# Side-chain replacements in a nanobody designed against a transposase domain

The target was an IS116/IS110/IS902 transposase C-terminal domain-containing protein from Bacillota.

Target sequence: MSKRGSPYLRKALFRAAFVASNTDPVFKAYYQKKRMEGKHHNVAIGAVARKLCYTIYAVLKNNVPYEVQAPLE

Starting nanobody, numbered sequentially along the chain: QVQLVESGGGLVQAGGSLRLSCTASGRTFSIFYMAWFRQAPGKEREFLATVFWPDGSTYYMDSVKGRFTISRDKGKNTVYLQMDSLKPEDTAVYYCTAKLVSNLGRNYWGQGTQVTVSS

Computed backbone of the complex, before any changes:
């Protein structure tokens, strides 16, 4: 899939990052710091979105052991 | 239901060091991050540092960067805050918090540990 890929995925990621920036005590502080540095709203939300994506991916990668591939829990 | 217990606080002279610990117990699968905040008398609670649990990446506020180090021990569900070059203005109650992937809408908070830095 191209890097210009699904606009729906990009919109969903930005929506999740917006929610986190407003509701999560760590991401709120991170977002506010980016804004105080003069970053535009969309740039600050983009930084949150990238961190969310990496961390969610890392959680999923770490929590799919080979025994869980016998899948129905 | 997750419980967080901080320890390692105390009285220390300016220029000294302390290491705080915070251990998560209960339903602790899939920790997303753990983080440290502090609250000085008469001030709002202040974010200090976080460690993202799966990859160990960290983020620090400028006020503590270079003096404080956050780290984790995944096997013990424990986060640490090494505090060096302490100043009287670091005097506060220090709180740890955790966010779990199983409930991204909620943070769990410890009861806090007092750090007092005398001049």
């Amino acid at each position: 899939m191209s890097k210009r890929g699904s606009p729906y995925l990009r919109k969903a990621l930005f929506r999740a990052a917006f929610v986190a920036s407003n509701t999560d005590p760590v991401f709120k502080a991170y977002y506010q710091k980016k804004r105080m540095e003069g970053k535009h709203h969309n740039v600050a939300i983009g930084a949150v979105a990238r961190k969310l994506c990496y961390t969610i991916y890392a959680v999923l990668k770490n929590n799919v052991p080979y025994e869980v591939q016998a899948p129905l829990e | 239901q997750v419980q967080l217990v901080e320890s390692g606080g105390g009285l220390v002279q300016a220029g000294g060091s302390l290491r705080l610990s915070c251990t998560a117990s209960g339903r602790t699968f899939s920790i997303f991050y753990m983080a440290w905040f502090r609250q000085a008398p008469g001030k709002e609670r202040e974010f200090l540092a976080t460690v993202f649990w799966p990859d160990g990446s960290t983020y620090y506020m400028d006020s503590v960067k270079g003096r404080f180090t956050i780290s984790r021990d995944k096997g013990k569900n424990t986060v640490y805050l090494q505090m060096d070059s302490l100043k009287p203005e670091d005097t506060a109650v220090y709180y740890c918090t955790a966010k779990l992937v199983s409930n991204l809408g909620r943070n769990y908070w410890g009861q806090g540990t007092q750090v007092t830095v005398s001049s």

All structures and outcomes here were computed predictions, and none was measured.

1. Introduced into the starting baseline, T50->S and V101->L produced no net change in predicted binding. In CDR2, serine kept threonine's contact with target V26. In CDR3, the longer leucine reached beyond target V59 to I56 and L60, but the pair gained nothing overall and was not kept.

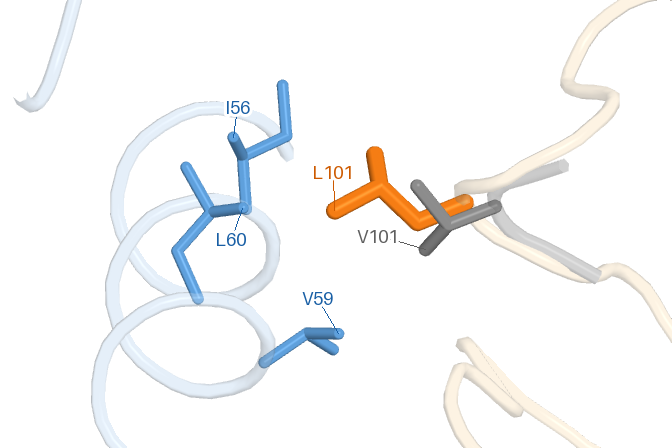
V101->L beside target I56, V59 and L60, with the old side chain gray, the new one orange and target residues blue. The close-ups each come from a single predicted structure, whose polar contacts are dashed; the text follows the consensus of the predictions, so the two can differ.

2. For the variant with Y59->D and K99->R, the computed verdict was an impaired binder. Aspartate in CDR2 still touched target Y30 and added a salt bridge to target K33, while arginine in CDR3 preserved the salt bridge to target D24. The pose shifted, and giving up an aromatic ring may have cost more than the charge pair returned.

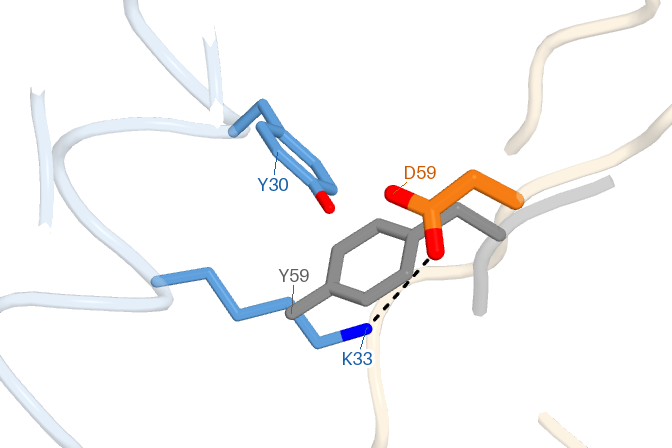
Y59->D with target Y30 and K33.

3. Relative to the baseline, F32->W with Y59->V was predicted to bind worse. F32, in CDR1, had rested against target F27, L52, T55 and I56; tryptophan traded I56 for K51. Valine touched target A29 as well as Y30. The nanobody shifted and its P54 left target T55, A58 and V59, suggesting that the new shapes fitted these helices less well.

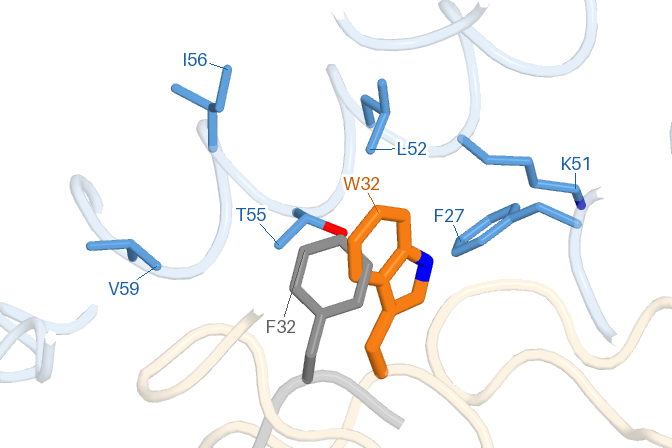
F32->W among target F27, K51, L52, T55, I56 and V59.

4. Introducing P54->V and K99->R lowered the predicted affinity. The CDR2 proline had sat against target T55, A58 and V59, whereas valine exchanged T55 for N62. Arginine again paired with target D24, but framework W109 lost target P25. Proline also restrains the backbone, so its removal may have loosened the loop.

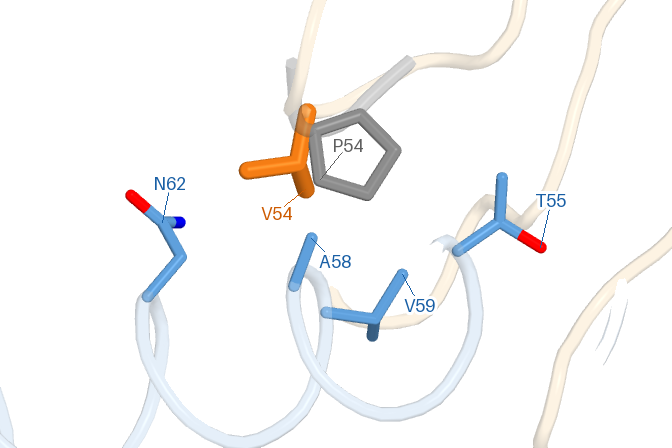
P54->V near target T55, A58, V59 and N62.

5. Together, F52->Q and Y59->M produced a gain in predicted binding and gave a new baseline. In CDR2, glutamine gave up phenylalanine's contacts with target F27 and K51 and hydrogen-bonded to target T55. Flexible methionine kept target Y30 and reached K51. As the pose adjusted, the nanobody's Y33 gained target F27 while F32 lost it. Either replacement, or both, could have supplied the benefit.

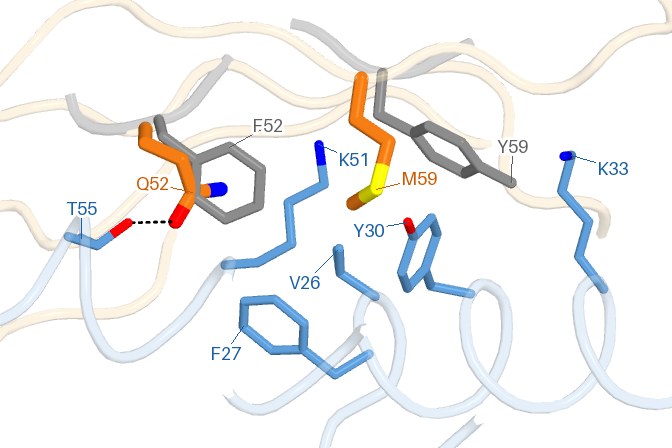
F52->Q and Y59->M with target F27, Y30, K51 and T55.

6. The F32->L and Y33->M variant came out as a severely impaired binder in the prediction. In the baseline, F32 lay against target L52, T55, I56 and V59, while its CDR1 neighbor Y33 hydrogen-bonded to target D24 and covered V26 and F27. Without these rings and the tyrosine hydroxyl, the nanobody could not be placed reliably, even though both new residues were hydrophobic.

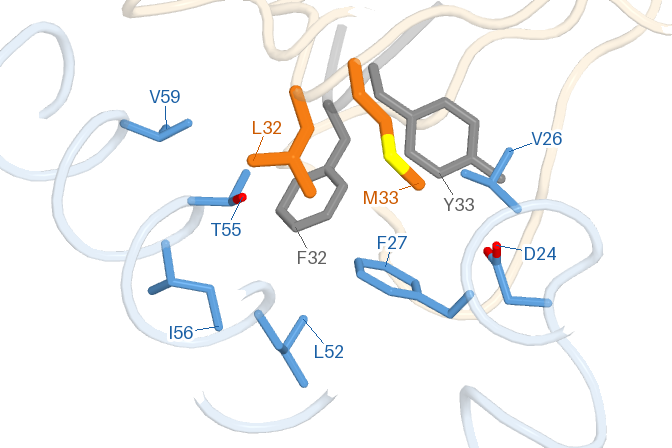
F32->L and Y33->M with target D24, V26, F27, L52, T55, I56 and V59.

7. Compared with the baseline, Q52->W with N107->M was expected to bind about the same. Tryptophan exchanged the hydrogen bond to target T55 for contact with V26, F27, Y30 and K51, and methionine in CDR3 stayed on target P25. In the shifted pose, the nanobody's F29 gained target N63, but M59 lost target K51 and P54 lost target V59. Gains and losses apparently balanced, and the baseline stayed.

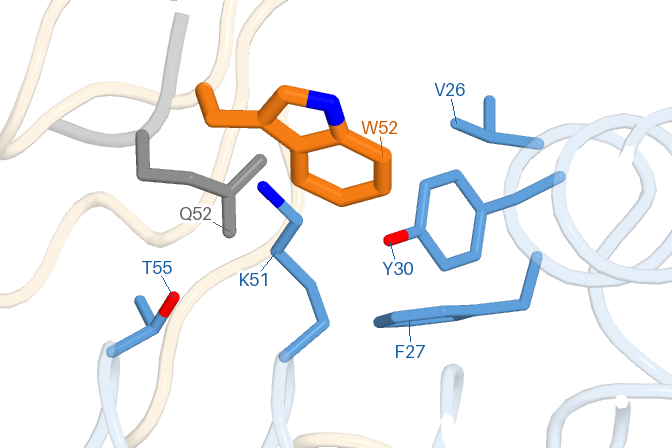
Q52->W with target V26, F27, Y30, K51 and T55.

8. Introducing F32->S and Y33->D sharply lowered the predicted affinity, and no dependable binding arrangement emerged. Serine offered little to the largely nonpolar patch around target L52 and I56. Aspartate removed the ring over target V26 and F27 and would have brought a negative charge toward target D24, a plausible further penalty.

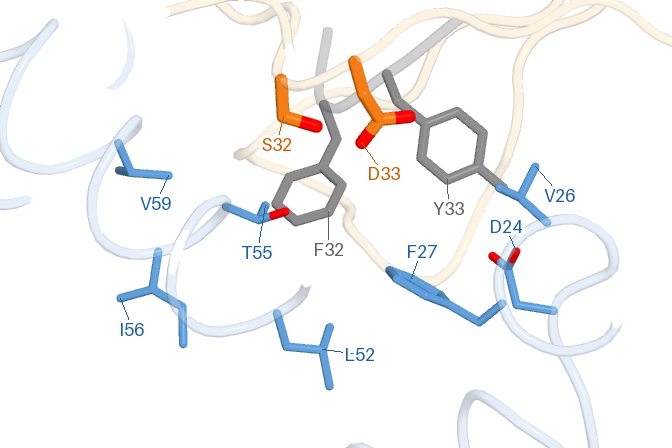
F32->S and Y33->D with target D24, V26, F27, L52, T55, I56 and V59.

9. Placed in the baseline, F29->T and P54->F produced a loss in predicted binding. F29, in CDR1, had touched target E67, but threonine found no lasting partner. Phenylalanine at 54 reached only target N62, abandoning proline's site, perhaps because it was too bulky. The nanobody's F32 also slipped off target L52 and I56.

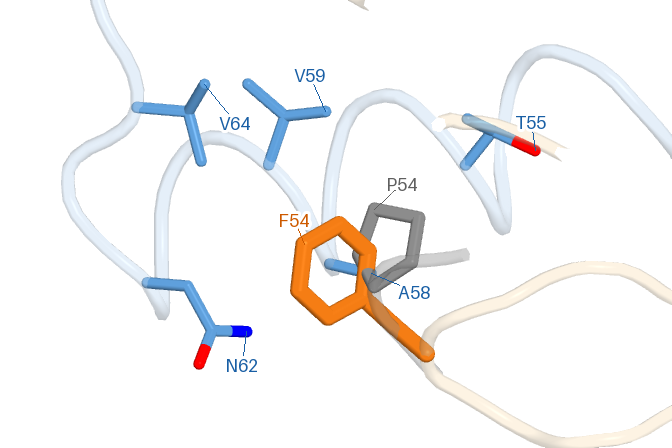
P54->F near target T55, A58, V59 and N62.

10. For F29->L with Y33->S, the computed verdict was a much poorer binder, with no trustworthy placement on the target. Serine has a hydroxyl but lacks the reach to meet target D24 while covering V26 and F27. This collapse came with F32 intact, pointing to Y33 as important in itself, though removing the F29 ring from target E67 may have contributed.

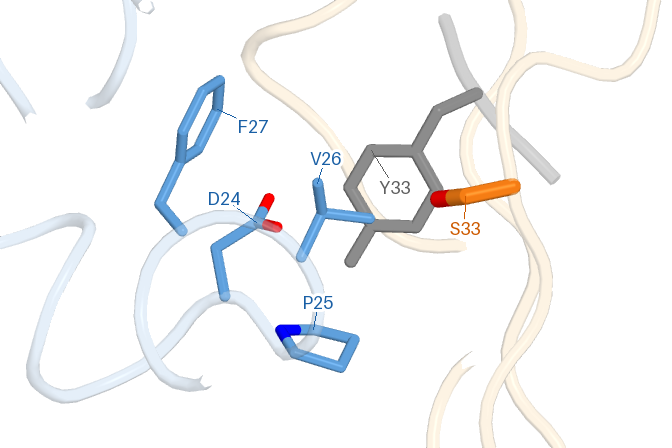
Y33->S with target D24, P25, V26 and F27.

11. Against the baseline, Q52->E with V101->I was predicted to bind far worse. Glutamate kept the hydrogen bond to target T55, and isoleucine added target I56 to V59. The pose moved, taking the nanobody's P54 off target T55 and M59 off target K51. The local contacts hardly explained so large a drop, though partly burying a charge at 52 may have been costly.

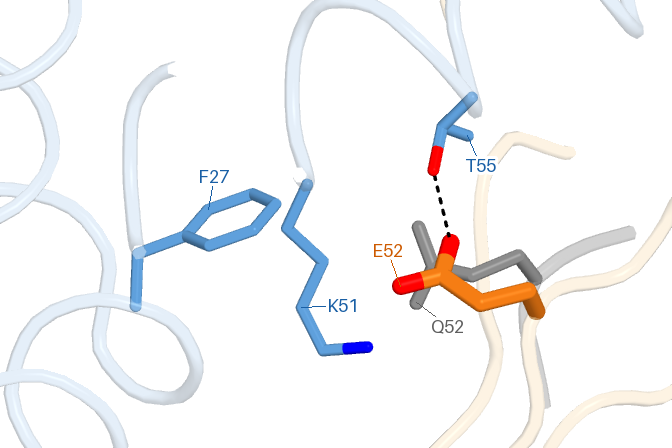
Q52->E with target F27, K51 and T55.

12. Introducing F32->L and V101->F greatly reduced the predicted affinity. Leucine held only target T55, losing L52, I56 and V59, while the larger residue at 101 reached nothing beyond target V59. The salt bridge from framework D62 to target K33 also disappeared. Even with Y33 present, leucine seemed unable to fill the phenylalanine's site.

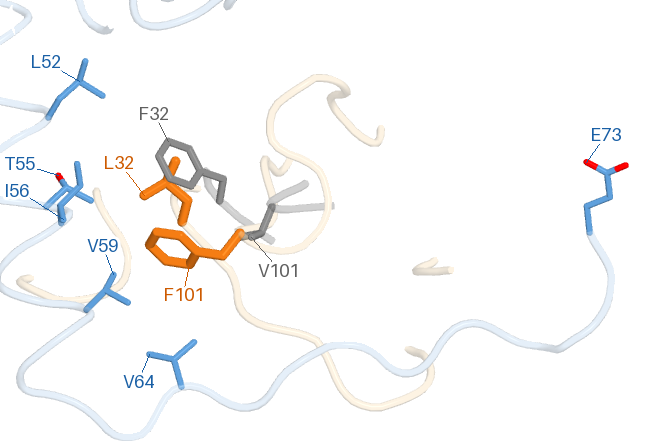
F32->L and V101->F with target L52, T55, I56 and V59.

13. In the baseline, F29->S and M59->Y produced a large loss in predicted binding. Serine no longer held target E67, and the restored tyrosine touched target Y30 without reaching K51. Framework M61 also lost target K33. The result fitted a benefit from spanning Y30 and K51, but the change at 29 could equally have been responsible.

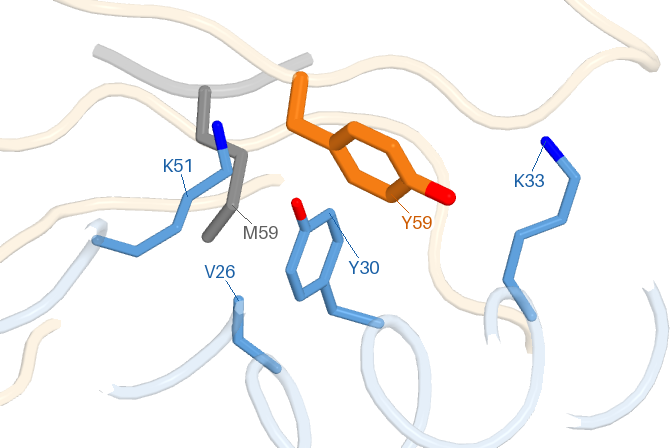
M59->Y with target V26, Y30, K33 and K51.

14. The variant carrying F32->Q and D55->F was predicted to be an impaired binder. Polar glutamine only grazed target L52, leaving most of the hydrophobic patch unused. In CDR2, D55 had rested against target A58, whereas phenylalanine merely brushed target Y54. The neighboring proline lost target T55 and V59, so the new ring apparently offered little compensation.

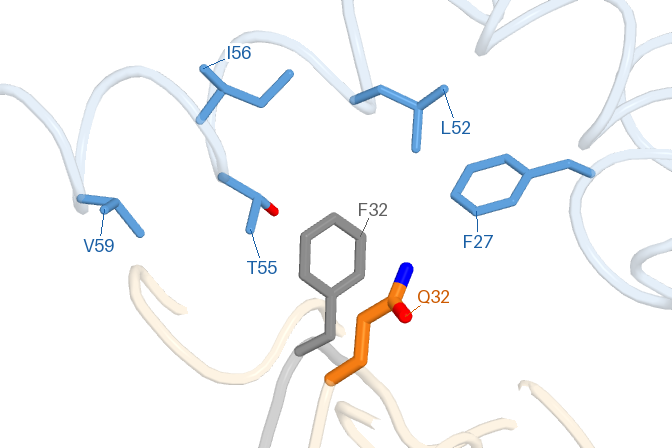
F32->Q with target F27, L52, T55, I56 and V59.

15. Relative to the baseline, D55->E with N107->R was expected to bind much worse. Glutamate traded target A58 for a salt bridge to K51, and arginine remained on target P25. The nanobody shifted: Q52 lost its hydrogen bond to target T55, F32 lost target I56, and P54 lost target V59. The new charge pair seemingly could not repay that disruption.

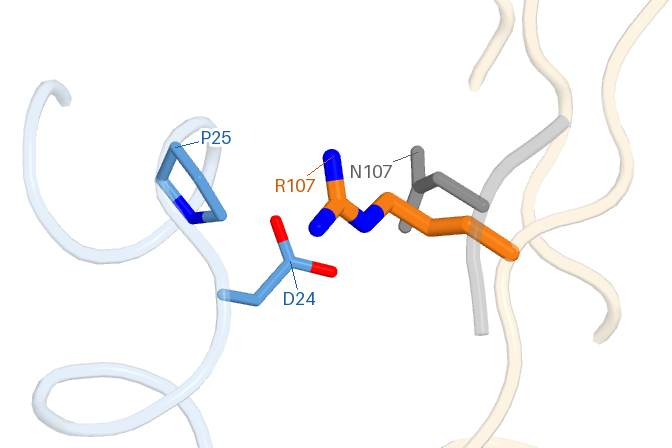
N107->R beside target D24 and P25.

16. Introducing P54->I and N107->D lowered the predicted affinity steeply. Like valine before it, isoleucine touched target A58, V59 and N62 but missed T55. Aspartate kept target P25 while placing a negative charge near target D24, and the nanobody's K99 no longer nestled against D24. Repulsion may have compounded a poorer fit at 54.

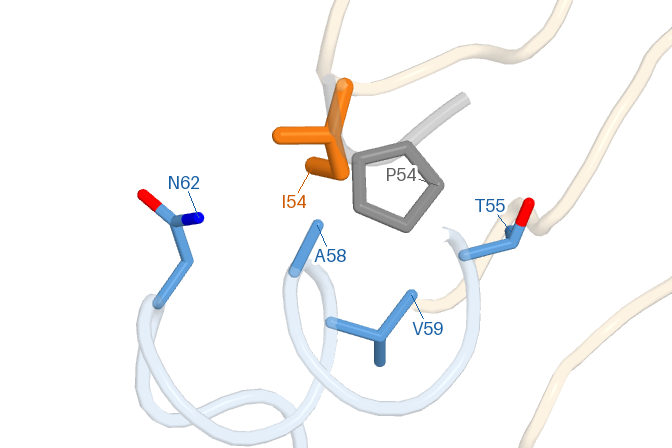
P54->I with target T55, A58, V59 and N62.

17. Added to the baseline, T58->D and M59->W produced a gain in predicted binding, and both were carried forward. Tryptophan retained target Y30 and K51 and extended to V26 and F27, a surface suited to a broad aromatic ring. In CDR2, T58 had only skimmed target K51, and aspartate made no persistent contact. Tryptophan was therefore the likelier contributor, although it was never tested alone.

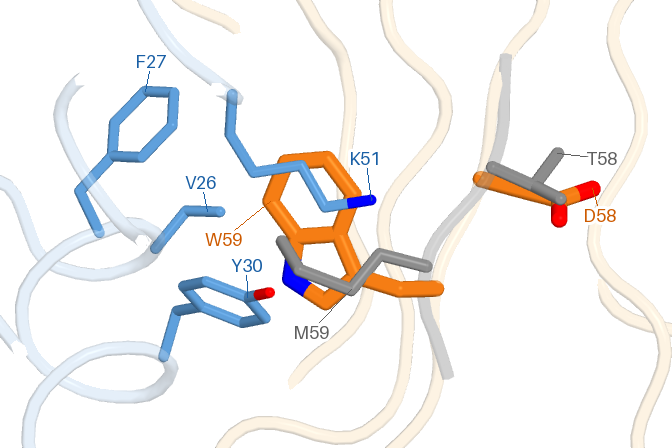
T58->D and M59->W with target V26, F27, Y30 and K51.

18. For S30->M with V101->N, the computed verdict was a weaker binder than the new baseline. Neither residue at CDR1 position 30 engaged the target steadily. Asparagine kept only a faint contact with target V59, and the nanobody's P54 lost a backbone hydrogen bond to target N62. A polar amide was probably a poor partner for that valine.

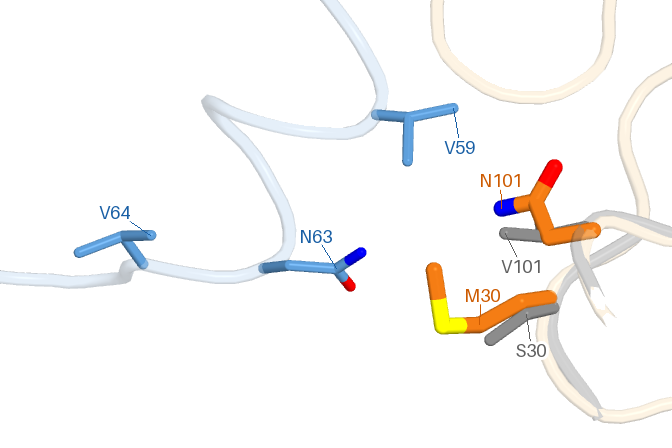
S30->M and V101->N with target V59, N63 and V64.

19. Compared with the baseline, F29->L with T50->W was predicted to bind far worse. Leucine lost what had become a marginal contact with target E67. Tryptophan kept target V26 and added K51, but the nanobody's P54 lost target T55 and its hydrogen bond to N62, and D55 left target A58. A second tryptophan on the surface already occupied by W59 may have crowded CDR2.

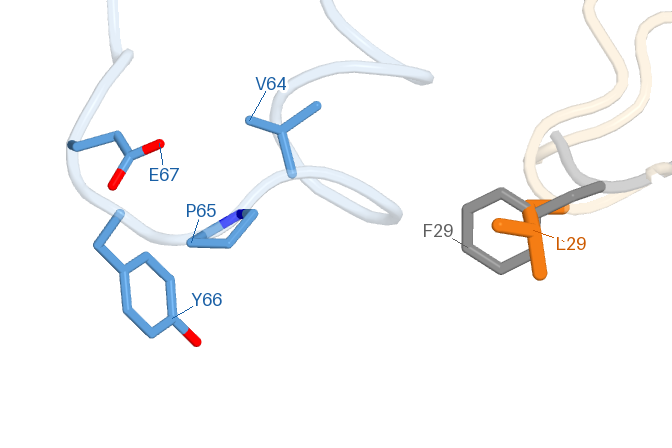
F29->L with target V64, P65, Y66 and E67.

The best design was variant 17, which carried F52->Q, T58->D and Y59->W relative to the start. Its modelled interface was confident, and it was predicted to bind far better than the starting nanobody.

Final sequence: QVQLVESGGGLVQAGGSLRLSCTASGRTFSIFYMAWFRQAPGKEREFLATVQWPDGSDWYMDSVKGRFTISRDKGKNTVYLQMDSLKPEDTAVYYCTAKLVSNLGRNYWGQGTQVTVSS

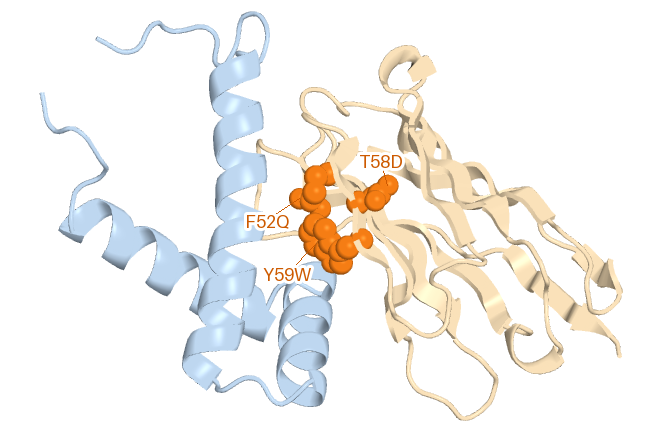
The final complex, with the target pale blue, the nanobody pale orange and the side chains that differ from the start as orange spheres.

For this target, the predictions favored an aromatic core: nanobody F32 against target L52, T55, I56 and V59, and Y33 over target V26 and F27 with a hydrogen bond to D24. In CDR2, they favored a broad tryptophan at 59 spanning target V26, F27, Y30 and K51, a compact proline at 54 against target T55, A58 and V59, and a neutral glutamine at 52 hydrogen-bonding to target T55. Tryptophan at 52 was tolerated alongside methionine at 107.

Around this core, the predictions favored a small residue at nanobody position 50, valine or leucine at 101 facing target V59, and an uncharged residue at 107 by target P25. Framework F37, F47 and W109 covered target P25, V26 and A29 between them, while K99 and D62 formed salt bridges with target D24 and K33, respectively.

The changes to avoid were replacing the nanobody's F32, Y33 or P54, adding bulk at 50, and putting charges at 52 or 107. Every variant that replaced F29 also fared worse, despite its sparse contacts. Since replacements always came in pairs, these preferences remain inferences, but extra contacts or a new salt bridge repeatedly failed to improve predicted binding when the existing fit was disturbed.